Q: A tyrosine sits in a loop at this site on the target, a PolyVal metallopeptidase superfamily domain protein from Caudoviricetes. The binder is a 69-residue minibinder.

Target: MERQELYIEKYDWHILLFLDYSCDYLNEVLDAMDKLKCGSKSYDIAYDNLSSCSINTGLTFSDYISRTSVIVISITNSEKEFLKSYHHELGHCAVHICQFYGIPLEGEEVQYLGQDLVDRTWDIAKIFLCDCDCCKNKRNEKKRDFEGNESHEK

Starting binder: NKRKELIALIREILDSPEFADAGIFVSDPESATNEQIKSVFEALERQSEDKSSFEELIEKAKKAFKELQ

The two are predicted to dock like this:
């Protein structure tokens, strides 16, 4: 699992990013939520989602007190599925930041913020967008190990 | 205590169906500054402006917010 912490100066916003999450890392991600003091409701939602061990999914939580987002992107069975999850979760984060400041979502600013999130996370994220035979084989091994969970929980 | 009242109303807004799946939370609001709590309420008020289901909650929170001074 790859980890990145970043700060968006323009919006005074902190991001805790977890890429290639598997439920072997459940306690580490839940510890990050607990250190934010997210409260029992958000912790339970995160626990239920992350403990399912599902692939091709993710989650984004944003704390309006500390202006901190936690972004989790699970293991995926293709580079395209990773791109879909990456786009989806960064989109949630951009929306949460804009909503906090009252920035209209139908305008361009949310789109440029999404681009900035890509620029800041690209060096780590591009590792999972590789389509070489080695990466395809490694994903196929992970898919086989977790496919039962995906087929039951999505 | 108007601060405690505003925090409780913020939690009630966030527990509503409109926010339940949004992925927004408030960390340790009892330890937050009055400015942080005011910023949270202002953000939620903006997001709730066109939703009649919040009118009564927002009105109570506005009163508590004004009395925080």

How do they meet?

A: That tyrosine is Tyr64. A binder loop pairs backbone to backbone with it and target Ser62, while the binder's second helix lies against target Tyr64, Ile65 and Phe100. Every structure and outcome here is a prediction, with no binding measurements behind it. Each trial is compared with the baseline, the best design so far.

Q: What comes of D28Q in the loop with S39I in the second helix?

A: The design ranks about the same, so neither swap is kept. Gln28 still touches target Lys37 but gives up the salt bridge. Ile39 packs on target Phe100, which serine only grazed, while binder Gln36 loses target Ile65. Gains and losses may cancel.

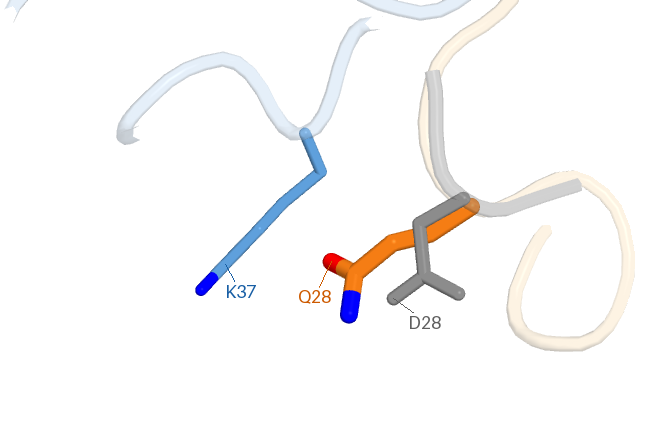
D28Q beside target Lys37, with the old side chain gray, the new one orange and the target's residues blue. The close-ups each come from a single predicted structure, whose polar contacts are dashed; the discussion ignores those that don't recur across predictions.

Q: And F25R in the loop with R46V in the second helix?

A: Computed binding drops sharply, and no reliable pose emerges. Phe25 lay against target Leu36, Cys38 and Phe61, a greasy patch that probably suits arginine poorly. Valine also lacks the reach of Arg46, which hydrogen-bonded to the backbone of target Phe100.

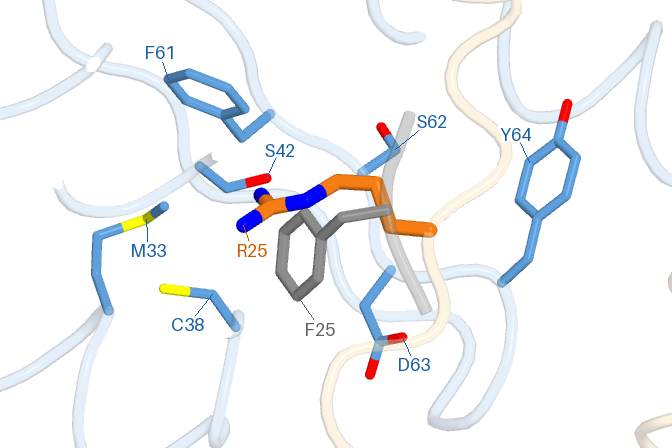
F25R, laid onto the earlier design's pose, near target Cys38, Phe61 and Asp63.

Q: What about A43M and R46F, both in the second helix?

A: This ranks far worse, with the binder's placement left uncertain. Ala43 fitted against target Tyr64 and Phe100, where methionine may be too bulky, and a phenylalanine side chain cannot supply Arg46's hydrogen bond.

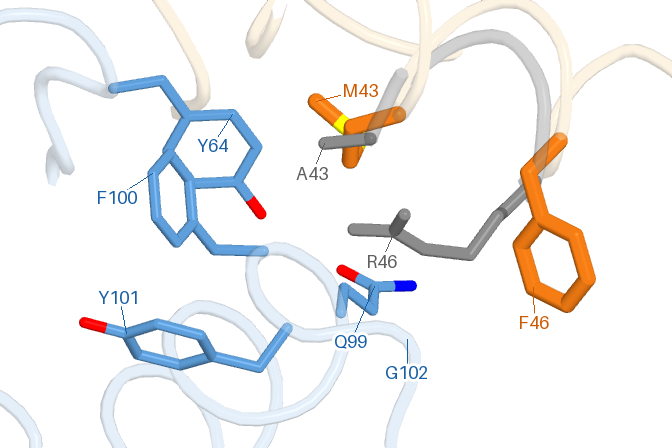
A43M and R46F near target Tyr64, Phe100 and Gly102.

Q: Suppose D15L in the first helix accompanies L44W in the second?

A: Computed binding falls steeply, without a dependable pose. Leucine cannot make Asp15's salt bridge to target Lys41, and tryptophan may crowd target Tyr64, where Leu44 rested. Either could be responsible.

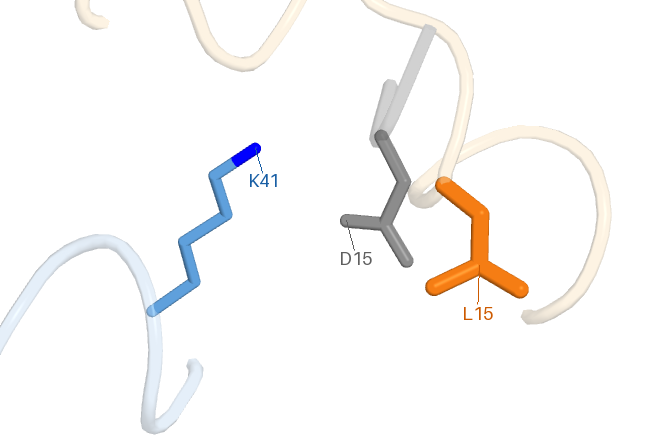
D15L beside target Lys41.

Q: How do S39D and A43V fare in the second helix?

A: They rank worse. Asp39 makes no lasting target contact, while Val43 still meets target Tyr64 and Phe100. Binder Asp15 loses its salt bridge and Gln47 its contacts, despite small gains elsewhere. The branched valine may nudge the helix aside.

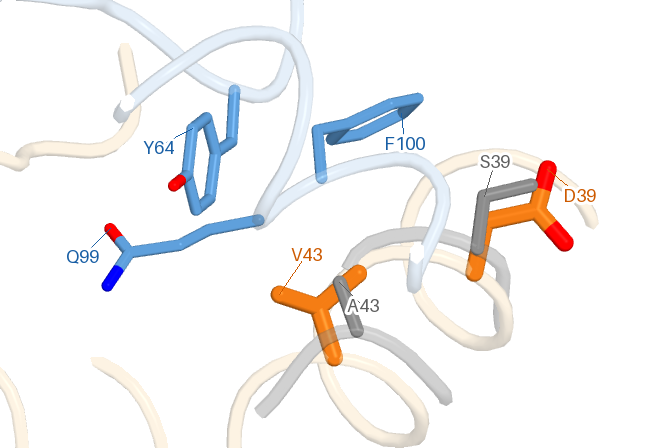
A43V and S39D near target Tyr64, Gln99 and Phe100.

Q: Staying in that helix, L44Y with Q47S?

A: The result ranks far worse and has no trustworthy pose. Leu44 and Gln47 both met target Tyr64, and Gln47 also lay against target Gln99. Serine is probably too short for that, and a ring at 44 may again be too large.

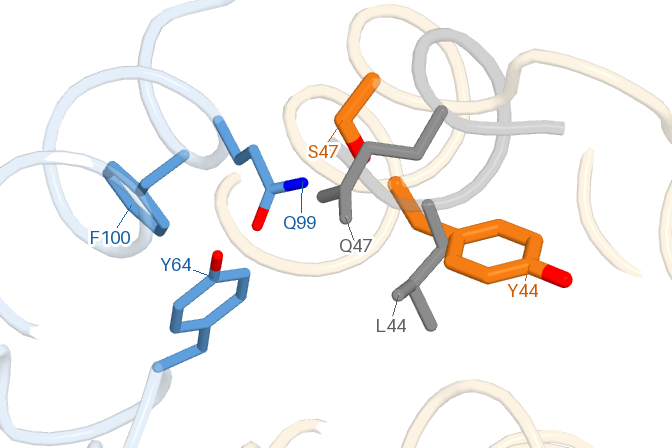
Q47S and L44Y near target Tyr64, Gln99 and Phe100.

Q: What happens with F25L in the loop and V40G in the second helix?

A: Computed binding goes down a long way, and the pose becomes uncertain. Leucine offers less surface than Phe25's ring. Glycine removes the side chain that covered target Tyr64 and Ile65, and it tends to loosen helices.

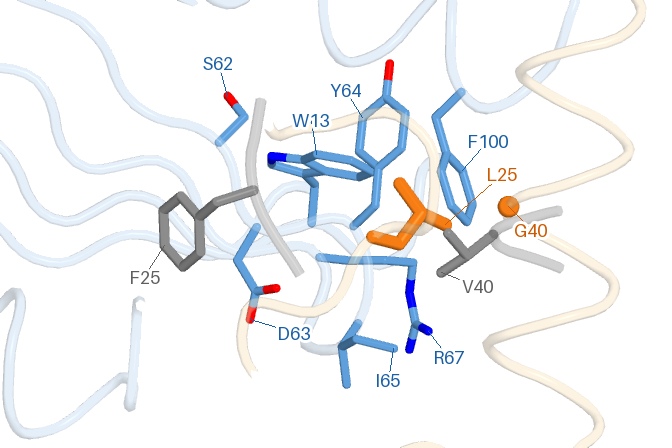
F25L and V40G, laid onto the earlier design's pose, near target Asp63, Tyr64 and Ile65.

Q: And S31K in the loop with Q47M in the second helix?

A: Computed binding goes up, and both swaps enter the baseline. Met47 keeps the packing on target Gln99 without the hydrogen bond to target Tyr64, so that bond seems dispensable. Binder Ser39 now settles against target Phe100. Ser31 had no steady contact, and Lys31 sits near the like-charged target Lys37. That makes methionine the likelier helper, though neither swap is tested alone.

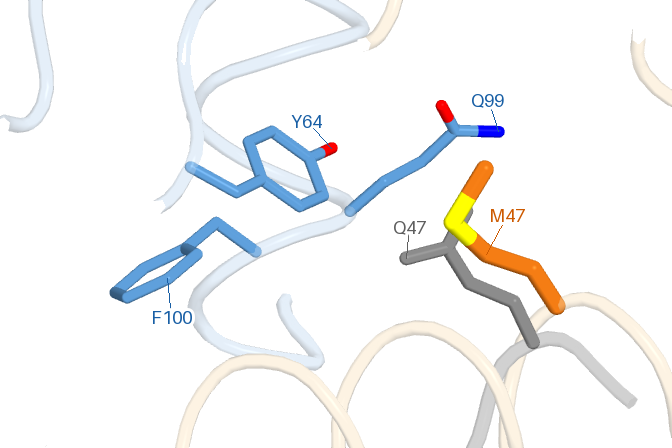
Q47M near target Tyr64, Gln99 and Phe100.

Q: What does R46E do by itself?

A: It ranks worse. Arg46 bonded to the backbone of target Phe100 and packed on target Gly102, whereas glutamate only brushes Gly102. Arginine can donate a hydrogen bond to a backbone carbonyl and glutamate cannot, which plausibly explains the decline.

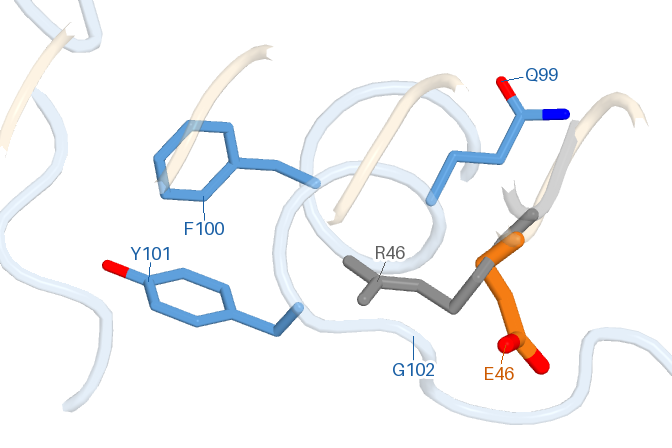
R46E near target Phe100 and Gly102.

Q: How about F25I in the loop with Q36Y in the second helix?

A: Computed binding goes down. Ile25 preserves the backbone pairing but loses target Leu36, Cys38 and Ser42. Tyr36 reaches beyond target Ile65 to Tyr64, Arg67 and Phe100, yet binder Ser39 and Val40 lose packing. The new contacts apparently fail to repay the losses.

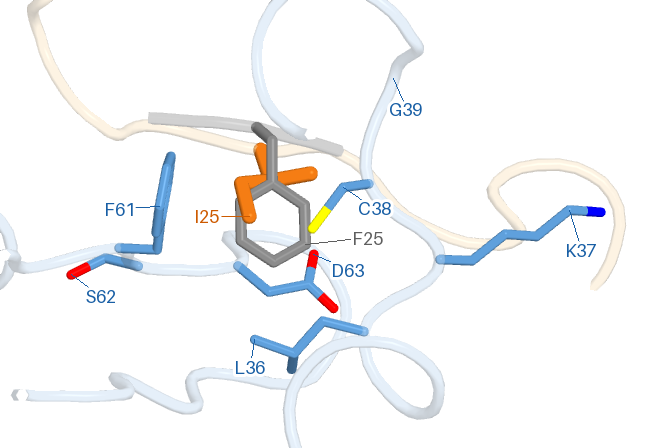
F25I near target Leu36, Cys38 and Phe61.

Q: What of S16P and S27Q, both in the loop?

A: Together they rank far worse. Ser27's hydroxyl bonded to target Asp63, but Gln27 retains only the backbone bond and leaves target Lys37. Position 16 has no steady contact either way, though proline might distort the chain, since neighboring Asp15 loses its salt bridge.

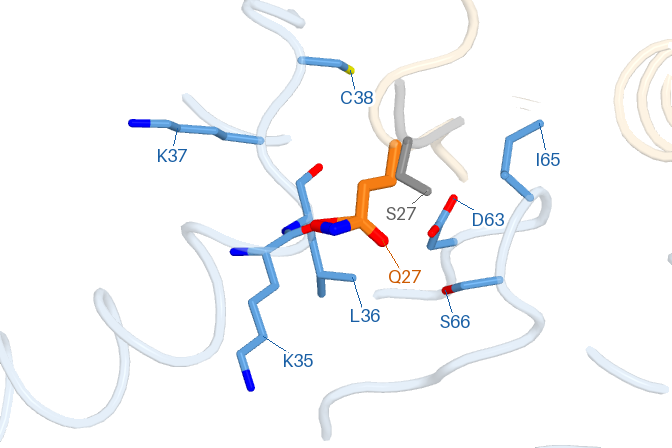
S27Q near target Lys37 and Asp63.

Q: And A22P in the loop with S52P in the third helix?

A: This pair ranks better and is carried forward. Pro22 gives up alanine's backbone bond to target His96 and lightly touches target Ser42, Ile45 and Phe61. Binder Asp21 now bonds to His96, and the backbone of binder Leu14 to target Lys41. Position 52 stays off the interface. Proline may stiffen the loop usefully, but the credit cannot be divided.

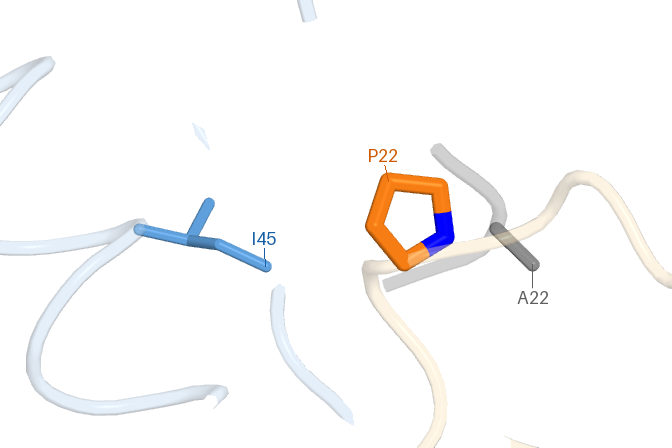
A22P beside target Ile45.

Q: What if D15L is paired with I24E in the loop?

A: A large fall in computed binding follows, with no settled pose. Asp15's salt bridge is again forfeited, and a charge replaces the isoleucine that packed against target Tyr64 and His96. Burying a carboxylate there is probably costly.

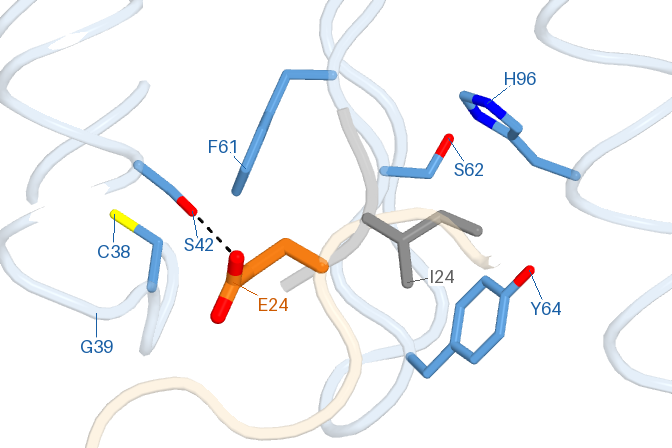
I24E near target Phe61, Tyr64 and His96.

Q: How does F54L, in the third helix, turn out?

A: Computed binding goes up, and Leu54 joins the baseline. Neither side chain has a steady hold on the target, so the contacts do not explain the gain.

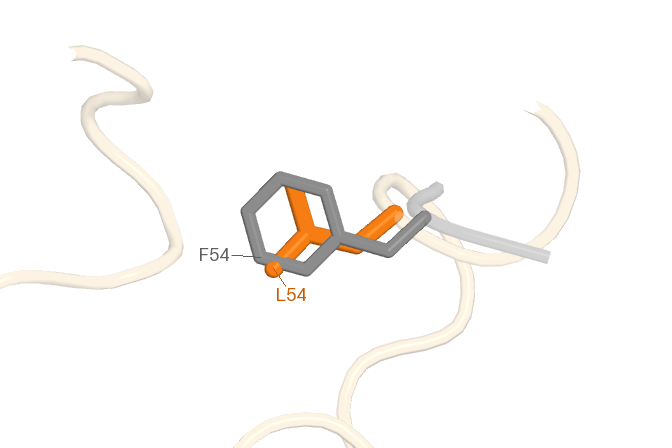
F54L, with no target residue close enough to be drawn.

Q: What follows from V26A and S27A in the loop?

A: The design ranks far worse. Ala26 still touches target Ile65, with a smaller side chain, and binder Gln36 loses its packing there. Ala27 keeps the backbone bond to target Asp63 but lacks the hydroxyl and loses target Lys37. Both swaps may loosen the loop's fit.

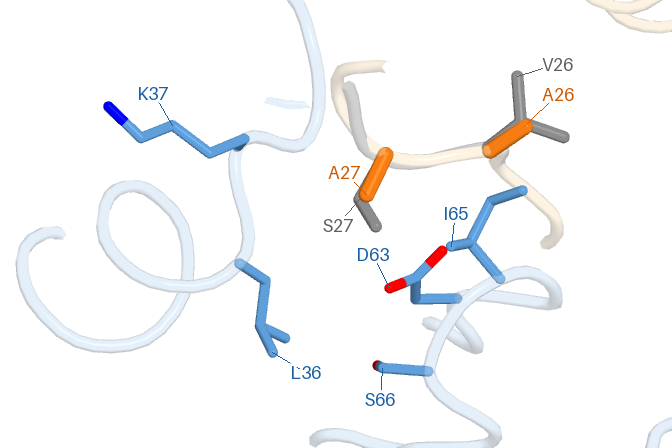
S27A and V26A near target Lys37, Asp63 and Ile65.

Q: And S27W with A32G, in the same loop?

A: Computed binding goes down heavily. Trp27 spreads over target Leu36, Lys37 and Ile65 but loses the side-chain bond to target Asp63. Gly32 scarcely reaches Ile65, where alanine packed, and binder Asp15's salt bridge disappears. Every Ser27 replacement loses that hydroxyl bond, suggesting it matters, though each comes with a second swap.

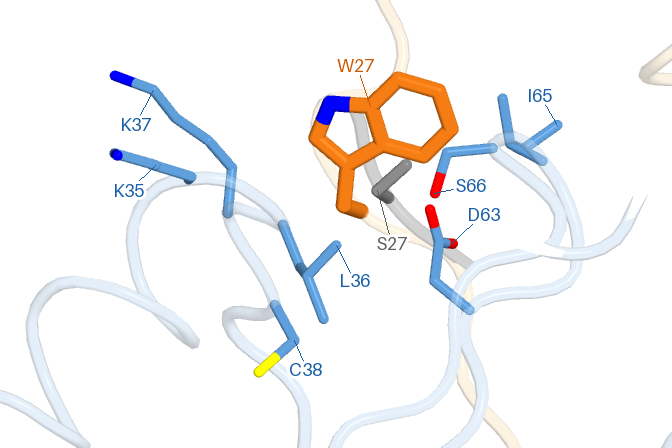
S27W near target Leu36, Lys37, Asp63 and Ile65.

Q: Which design stands highest overall?

A: The one carrying A22P, S31K, Q47M, S52P and F54L. It ranks far better than the start, with a confidently predicted interface.

Final binder: NKRKELIALIREILDSPEFADPGIFVSDPEKATNEQIKSVFEALERMSEDKPSLEELIEKAKKAFKELQ

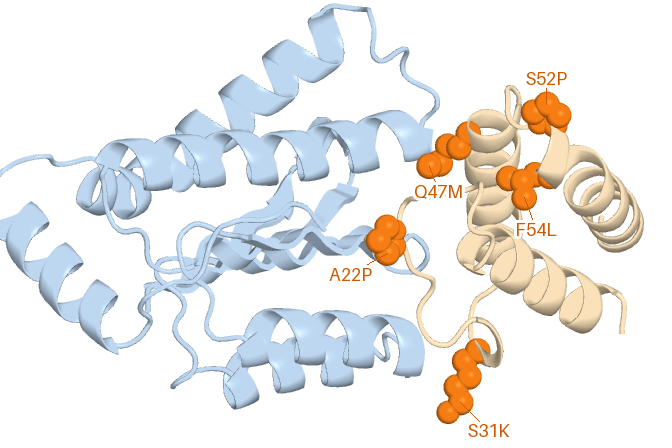
The whole final complex, with the target pale blue, the binder pale orange and the side chains that differ from the start as orange spheres.

Q: What does this target want from a binder?

A: The predictions favor a loop whose Gly23 and Phe25 pair with the target backbone at Ser62 and Tyr64. They favor an aromatic ring at binder position 25 for the patch around target Leu36 and Phe61, nonpolar side chains at 24 and 26, and a small hydroxyl at 27 for target Asp63. An acid at 15 complements target Lys41, and proline is accommodated at 22.

Along the binder's second helix, they favor modest nonpolar side chains at 40, 43 and 44 against target Tyr64, a long hydrogen-bond donor at 46 for the backbone of target Phe100, and methionine at 47 against target Gln99.

They disfavor charges at binder positions 24 and 25, extra bulk at 43 and 44, glycine at 32 or 40, and replacing Ser27 or Arg46. Of these warnings, only the one about Arg46 has support from a swap made alone.